# Design review: a minibinder for acyl carrier protein

The target was acyl carrier protein from Eubacteriales.

Target sequence: MVLTTIQKMIASQLGIGNPAVITPETSLLDDLEADSLDAVEIIMAIEDEFGLEIPDEMAESLRTVGEIVEYVEEHKTA

Starting binder sequence: DPEARAAAEADLARVNMMADRIVARTARMKEREGKGPVSPDDAREGRAEVLRLVREELERRGEVPILTLLPVLKAFKRALQ

Co-folded model of the target and the binder:
């Protein structure tokens, strides 16, 4: 559920037709060729969607989709 | 370096579009919460400040790191709420 939502958000930002190619092991910067601007937009979109704040230093250190999903699962209020 | 300048202007255009999306999302969230609209003056002033800070960083480093852009855009979003 969180993973599926994040997959769709990333695919939408990056113009990827099939969100399912994005796995927990996928790196935004290395595997999907997202740049810093893409990453920031994806992070802020995730914060809005799940009603949480990701500390800026934490956002900078997250490397894979799975790490993002784990953070969101751990910190979402619902 | 004309290629670096073109890349910097493209980045600024993208940040400007990010600001547009922040305004739109903030307006939608405020509507759901029963709050008033986003102030046009606050949006205009905040966008100008974001672009100024990003342009300075691009001139200084040739790029905008996550640790620069996130705080700047989050401050902009907060000012609209």
């Amino acid at each position: 559920m969180v993973l599926t939502t994040i997959q769709k958000m990333i695919a939408s930002q990056l113009g990827i037709g099939n969100p399912a190619v994005i796995t927990p092991e996928t790196s935004l910067l290395d595997d999907l060729e997202a740049d810093s601007l893409d990453a920031v937009e994806i992070i802020m979109a995730i914060e809005d969607e799940f009603g949480l704040e990701i500390p800026d230093e934490m956002a900078e250190s997250l490397r894979t989709v799975g790490e993002i999903v784990e953070y969101v699962e751990e910190h979402k209020t619902a | 370096d004309p290629e670096a300048r073109a890349a910097a202007e493209a980045d600024l255009a993208r940040v400007n579009m990010m600001a547009d999306r922040i305004v739109a999302r903030t307006a939608r969230m405020k509507e759901r919460e029963g709050k008033g609209p986003v102030s046009p003056d606050d949006a205009r002033e905040g966008r100008a400040e974001v672009l100024r800070l990003v342009r300075e960083e691009l001139e200084r480093r040739g790029e905008v790191p996550i640790l620069t852009l996130l705080p700047v855009l989050k401050a902009f979003k907060r000012a609209l709420q």

All structures and binding effects described here were computed, and none was measured.

## 1. Leu67→Ala

The first swap shortened Leu67 on the binder's third helix, which lay against the target's Asp56, Glu57 and Glu60. Carrying Leu67→Ala, the modelled complex appeared far less stable, and the starting design remained the current lead. Ala67 reached only Glu60. Leucine probably covered the nonpolar parts of these acidic side chains in a way that a methyl group could not.

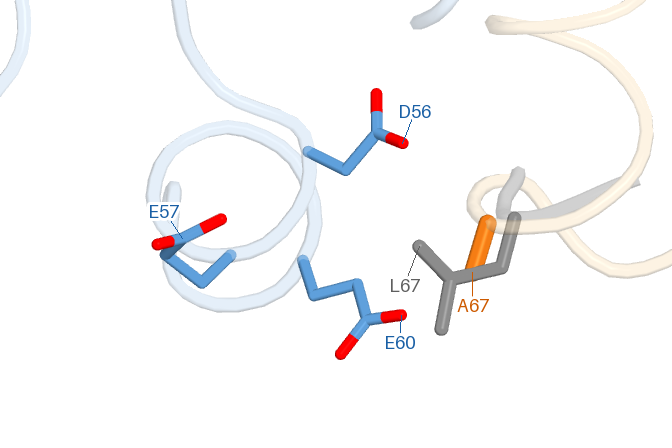
Leu67→Ala beside target Asp56, Glu57 and Glu60, with the old side chain gray, the new one orange and target residues blue. Here and below, any dashes link polar atoms that lie close in one sampled model; the description keeps to bonds found in a majority of the models.

## 2. Ile22→Phe, Ile66→Glu and Leu73→Tyr

Ile22 on the binder's first helix and Leu73 on its third both touched target Met44, while binder Ile66 met the target's Ser36, Val40 and Glu60. The three swaps greatly loosened the predicted grip. The variant could not be placed reliably on the target. Crowding around Met44 and repulsion between the new glutamate and Glu60 were both plausible causes.

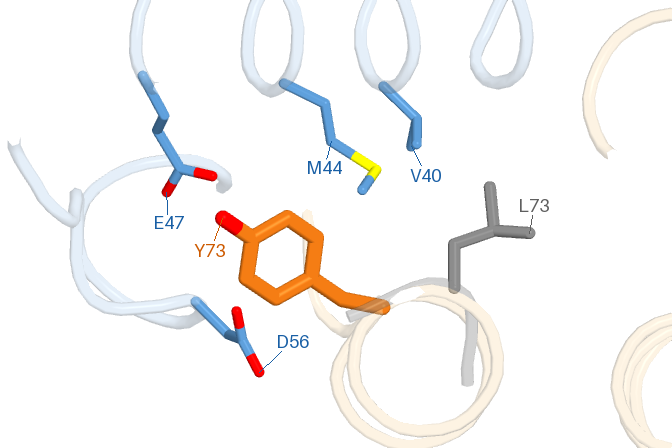
Leu73→Tyr, laid onto the earlier design's pose, near target Val40, Met44, Glu47 and Asp56.

## 3. Ile22→Ser

This trial changed only binder Ile22, a neighbour of target Met44. Checked in silico, it looked like a major downgrade. Ser22 only grazed Met44, and binder Leu69 lost contact with target Leu37. A small polar residue probably left too much of the methionine uncovered.

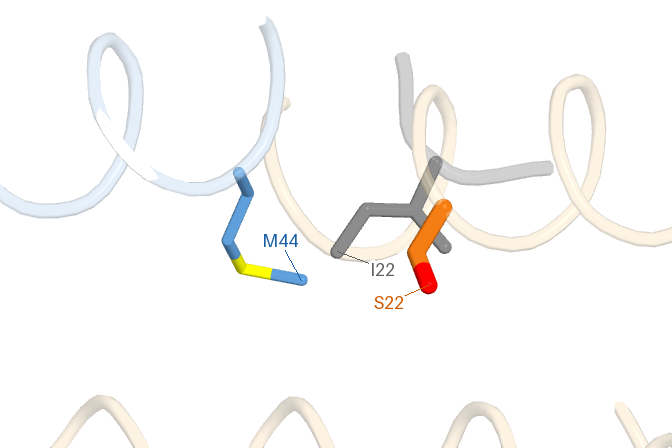
Ile22→Ser next to target Met44.

## 4. Ile66→Phe

An aromatic ring replaced Ile66, which sat on the binder's third helix against target Ser36, Val40 and Glu60. Given this swap, binding was expected to improve greatly, and the variant became the current lead. Phe66 kept Val40 and Glu60, gave up Ser36, and reached the target's Ala39, Ile43 and Ala59. The ring apparently filled a hydrophobic patch that isoleucine had only partly occupied.

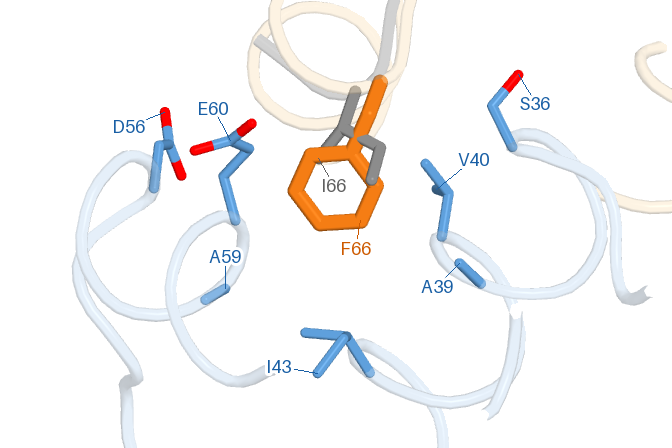
Ile66→Phe among target Ser36, Ala39, Val40, Ile43, Ala59 and Glu60.

## 5. Arg14→Ile, Arg21→Asn and Lys74→Tyr

On the binder's first helix, Arg14 formed salt bridges with target Asp35 and Asp38, and Arg21 with Glu41. On its third, Lys74 paired with target Glu47 and Asp56 and hydrogen-bonded to the Ile54 backbone. Following the swaps, the complex showed severely impaired binding in the prediction.

Ile14 retained only a contact with target Leu37, and Asn21 scarcely reached Glu41. Tyr74 hydrogen-bonded to Glu47 and the Ile54 backbone but carried no charge. Losing these salt bridges to an acidic target was the likely cost, though no single swap could be blamed.

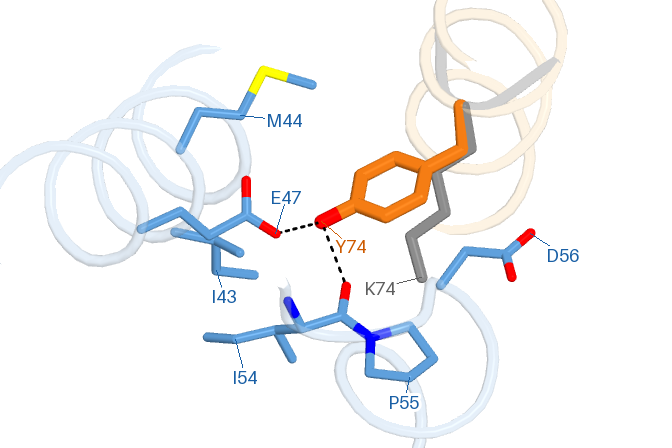
Lys74→Tyr, with the old binder laid onto the new pose, near target Met44, Glu47, Ile54, Pro55 and Asp56.

## 6. Leu70→Lys

Leu70, on the binder's third helix, rested on target Val40, Ile43, Met44 and Asp56. With lysine there, the computed complex appeared much less stable than the current lead. Lys70 gained salt bridges to target Glu47 and Asp56 and a hydrogen bond to the Ile54 backbone, but lost Met44. Binder Lys74 already served those polar partners, so the new bonds probably did little to repay burying a charge.

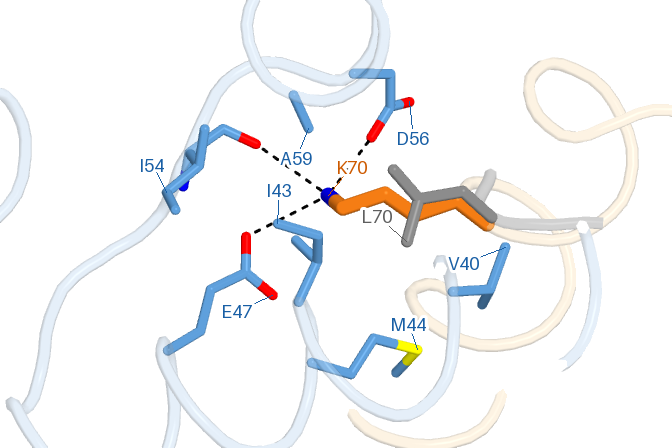
Leu70→Lys among target Val40, Ile43, Met44, Glu47, Ile54 and Asp56.

## 7. Leu69→Trp, Leu70→Phe and Pro71→His

Three consecutive residues on the binder's third helix were enlarged. Leu69 had touched target Leu37 and Val40, Leu70 the patch around Met44, and Pro71 the target's Asp56. The modelled grip was thereby loosened considerably.

Trp69 added target Ser36, Phe70 traded Met44 for Ala59, and His71 hardly met Asp56. Binder Arg21 also lost its salt bridge to target Glu41, suggesting that the combined bulk disturbed how the helices sat.

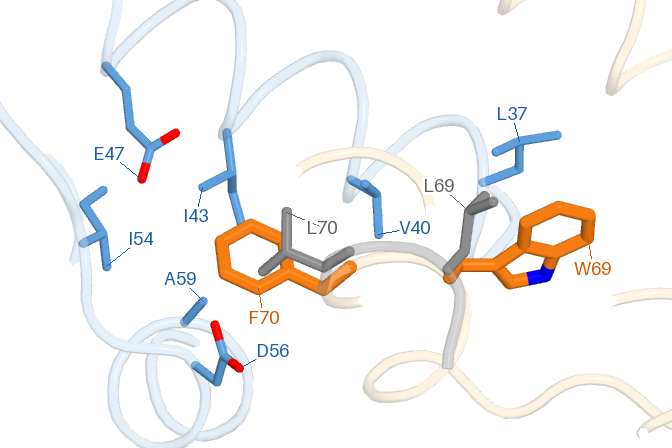
Leu70→Phe and Leu69→Trp near target Leu37, Val40, Ile43, Asp56 and Ala59.

## 8. Leu67→Ile

In the current lead, binder Leu67 leaned on target Asp56 and Glu60. Evaluated computationally, the swap to its isomer looked like a large step down. Ile67 kept only Glu60, just as alanine had. The position seemed to depend on leucine's shape and reach, since similar hydrophobicity was not enough.

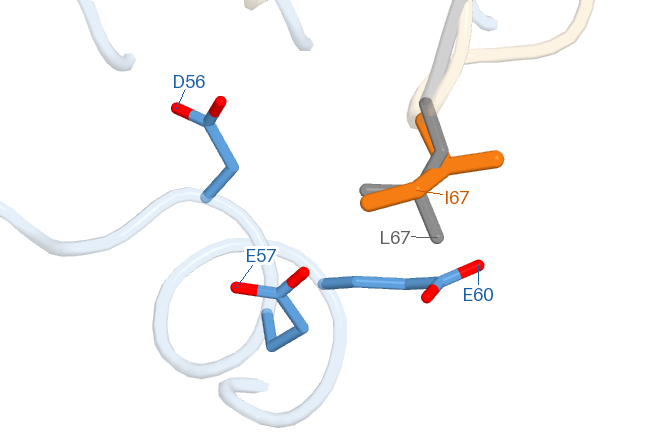
Leu67→Ile beside target Asp56, Glu57 and Glu60.

## 9. Arg25→Leu, Leu70→Val and Leu73→Gly

Arg25, on the binder's first helix, formed a salt bridge with target Asp48, while binder Leu70 and Leu73 both met target Met44. Given these swaps, expected binding was sharply diminished. No dependable binding geometry emerged. The set removed a charge, shrank two hydrophobic side chains and put a flexible glycine in a helix, any of which might have contributed.

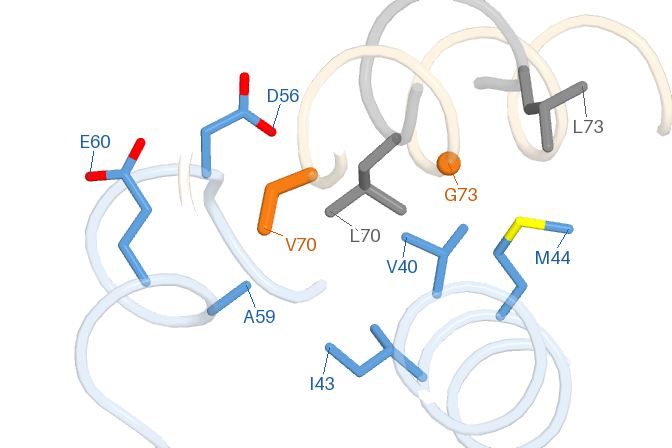
Leu70→Val and Leu73→Gly with target Val40, Ile43, Met44 and Asp56.

## 10. Ala79→Arg

Ala79, late in the binder's third helix, had no lasting contact with the target. Following the swap, predicted binding was essentially unchanged, and the current lead was kept. Arg79 found no steady partner either, so extra positive charge away from the interface seemed to offer little.

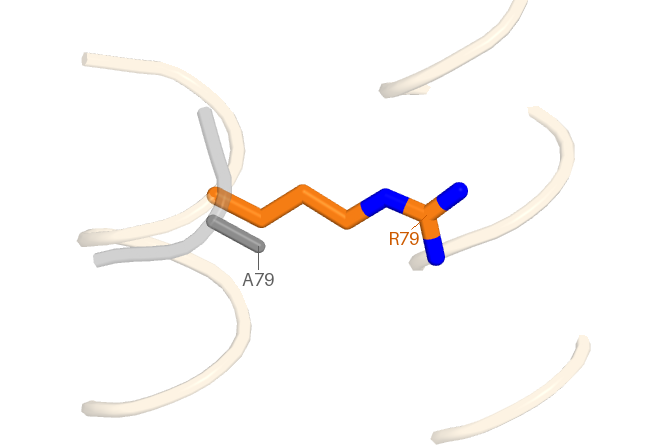
Ala79→Arg, with no target residue close enough to be drawn.

## 11. Glu3→Ala, Leu70→Met and Lys74→His

Glu3, on the binder's first helix, lay outside the interface. Binder Leu70 covered the hydrophobic patch, and Lys74 bridged target Glu47 and Asp56. Carrying all three swaps, the modelled complex appeared far less stable than the current lead.

Ala3 stayed clear of the target, Met70 kept the hydrophobic contacts but lost Asp56, and His74 made hydrogen bonds in place of the salt bridges. A mostly neutral histidine may have suited the acids poorly, but its effect was not separated from the others.

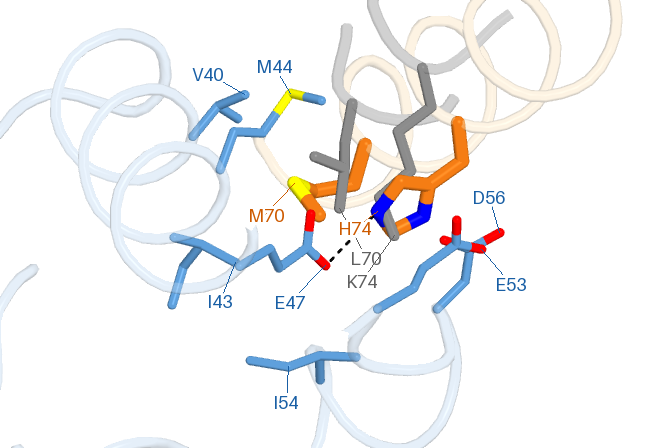
Leu70→Met and Lys74→His near target Val40, Ile43, Met44, Glu47, Glu53 and Asp56.

## 12. Asp11→Phe, Met18→Ala and Lys74→Arg

On the binder's first helix, Asp11 touched target Leu37, and Met18 touched Val40 and Glu41. Binder Lys74 held target Glu47, Asp56 and the Ile54 backbone. The swaps left the predicted grip about as it was, and they were not carried forward.

Phe11 still met Leu37, Ala18 kept only Glu41, and Arg74 reproduced lysine's bonds. Elsewhere, binder Arg25, Met29 and Leu73 gained contacts with target Ala45, Asp48 and Val40, respectively. The level result could have concealed opposing effects.

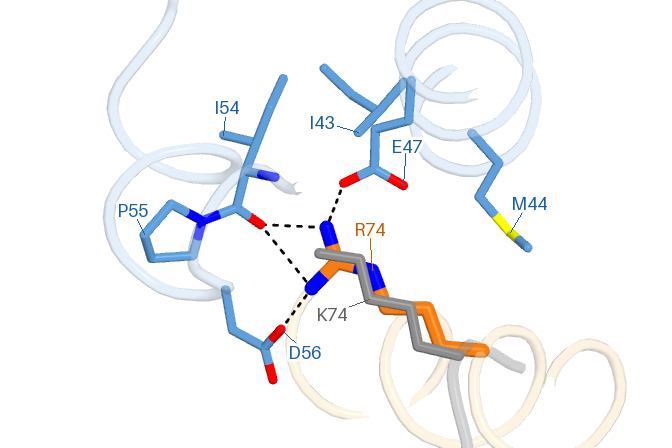
Lys74→Arg near target Met44, Glu47, Ile54 and Asp56.

## 13. Lys74→Arg

This trial isolated the swap at binder Lys74, the partner of target Glu47, Asp56 and Ile54. In silico, it looked like a substantial downgrade. Arg74 kept those bonds, and both it and binder Arg78 gained salt bridges to target Glu53, so the contacts did not explain the loss. The result suggested that the other swaps in trial 12 had offset a penalty.

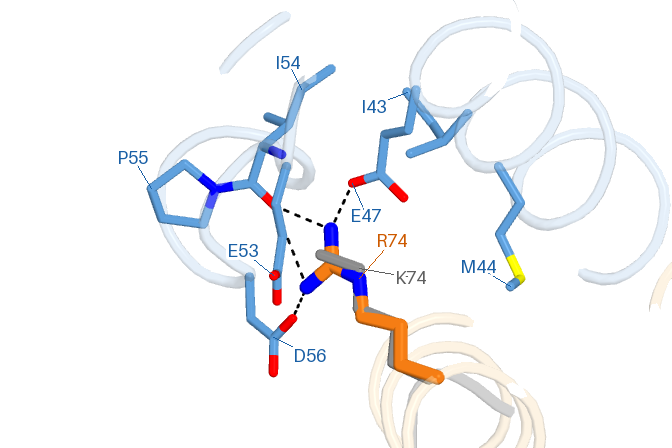
Lys74→Arg with target Glu47, Glu53, Ile54 and Asp56.

## 14. Phe66→Arg

Binder Phe66 nestled among target Ala39, Val40, Ile43, Ala59 and Glu60. With arginine in its place, binding was expected to be far weaker. The binder's position on the target became uncertain. This largely nonpolar site probably could not accommodate a charge, even with Glu60 nearby.

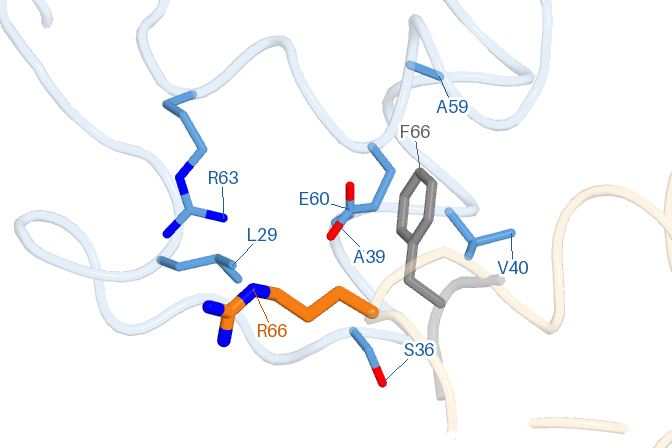
Phe66→Arg, laid onto the earlier design's pose, near target Ala39, Val40, Ala59, Glu60 and Arg63.

## 15. Asp1→Ser, Met18→Ala and Ala79→Arg

Of these binder residues, only Met18 steadily touched the target, at Val40 and Glu41; Asp1 sat at the chain's start and Ala79 near its end. Following the swaps, the complex showed improved binding in the prediction, and the variant became the current lead.

Ser1 and Arg79 made no lasting contacts, while Ala18 met target Leu37 and Glu41. As in trial 12, binder Arg25 reached target Ala45 and binder Met29 reached Asp48, though here binder Val64 lost a backbone hydrogen bond to target Ser36. The smaller residue at 18 may have let the first helix settle closer, but that swap was never tested alone.

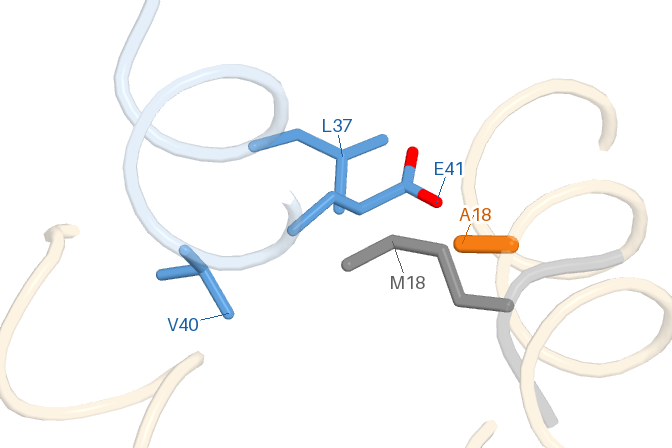
Met18→Ala beside target Leu37, Val40 and Glu41.

## 16. Lys74→Arg

In the new lead, binder Lys74 touched target Met44 as well as bonding to Glu47, Asp56 and Ile54. Carrying arginine instead, the computed complex appeared less stable. Arg74 preserved the polar bonds but lost Met44, and binder Leu67 lost target Glu57. Taken with trial 13, this hinted that lysine's compact charged tip fitted better than a broad guanidinium group.

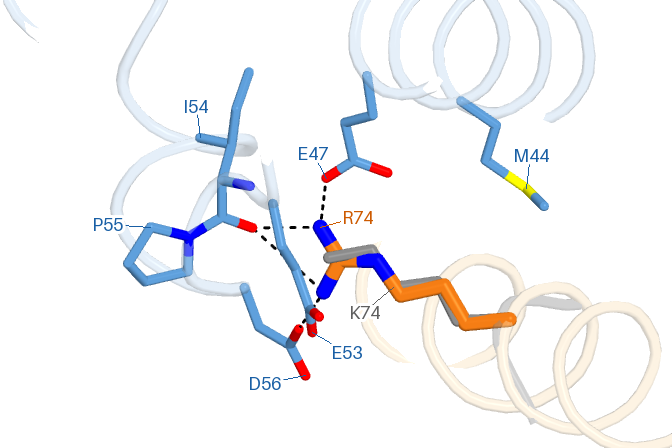
Lys74→Arg among target Met44, Glu47, Glu53, Ile54 and Asp56.

## 17. Arg14→Lys, Leu73→Gln and Lys74→Ser

Binder Arg14 paired with target Asp35 and Asp38, Leu73 covered target Val40 and Met44, and Lys74 bridged target Glu47 and Asp56. Altering all three loosened the predicted grip drastically. No trustworthy arrangement of the complex was found. Losing a hydrophobic contact and the neighbouring charge together was a plausible cause, although the individual effects remained unknown.

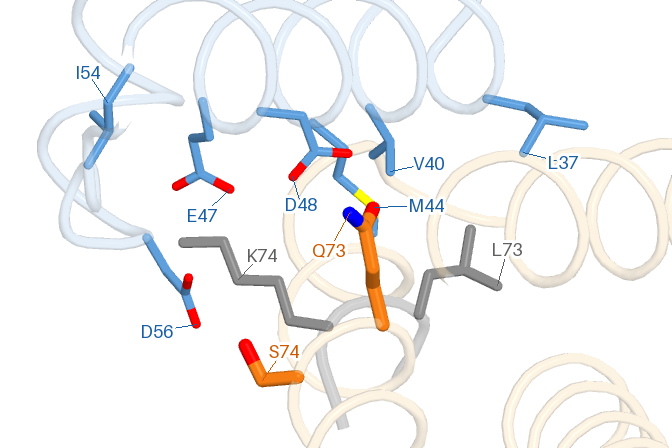
Lys74→Ser and Leu73→Gln, laid onto the earlier design's pose, near target Val40, Met44, Glu47 and Asp56.

## 18. Arg25→His, Phe66→Tyr and Leu73→Ile

Binder Arg25 engaged target Ala45 and Asp48, Phe66 filled the site beside target Ile43, and Leu73 lay on target Val40 and Met44. Checked by computation, the combination looked like a major downgrade, and the current lead stood.

His25 replaced the Asp48 salt bridge with a hydrogen bond, while Ile73 kept leucine's partners. Tyr66 hydrogen-bonded to the backbone of target Ala59 but lost Ile43 and Glu60. The missing charge or a ring displaced by its hydroxyl could each have mattered.

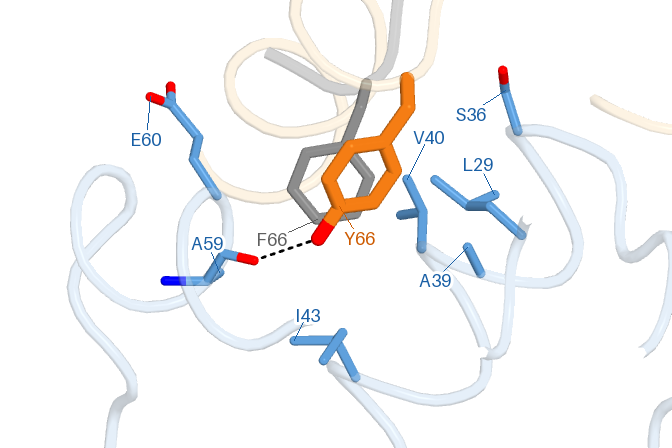
Phe66→Tyr among target Leu29, Ser36, Ala39, Val40, Ile43, Ala59 and Glu60.

## The final design and what the target wants

The best design came from trial 15 and carried Asp1→Ser, Met18→Ala, Ile66→Phe and Ala79→Arg. It was predicted to bind far better than the start, with a confidently modelled interface.

Final binder sequence: SPEARAAAEADLARVNMAADRIVARTARMKEREGKGPVSPDDAREGRAEVLRLVREELERRGEVPFLTLLPVLKAFKRRLQ

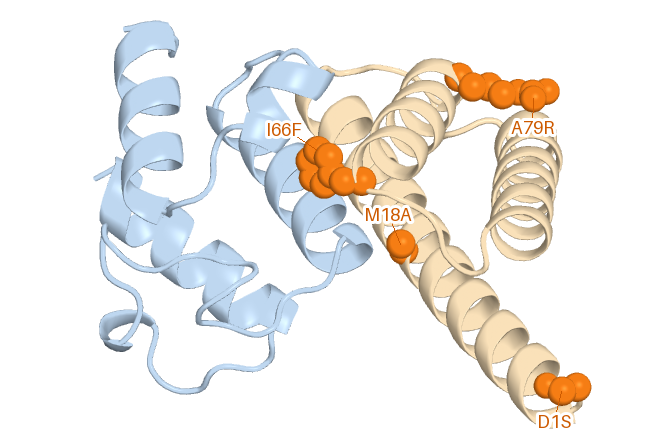
The final complex, with the target pale blue, the binder pale orange and side chains that differ from the start as orange spheres.

The predictions favored a hydrophobic binder face over the target's Val40, Ile43 and Met44. Phenylalanine at binder position 66 gave the clearest gain, and single swaps supported keeping Ile22, Leu67 and Leu70. Support for Leu69, Leu73 and a small residue at 18 came only from combined swaps.

Around that face, the predictions favored positive side chains matched to the target's acids. Binder position 74 preferred lysine, even over arginine, for target Glu47, Asp56 and the Ile54 backbone. Binder Arg14 paired with target Asp35 and Asp38, Arg21 with Glu41, and Arg25 and Lys77 with Asp48, though none of these was changed alone. The predictions argued against charges at 66 or 70, smaller residues at 22 or 67, combined bulk at 69 to 71, and sets of swaps that stripped away the surrounding salt bridges.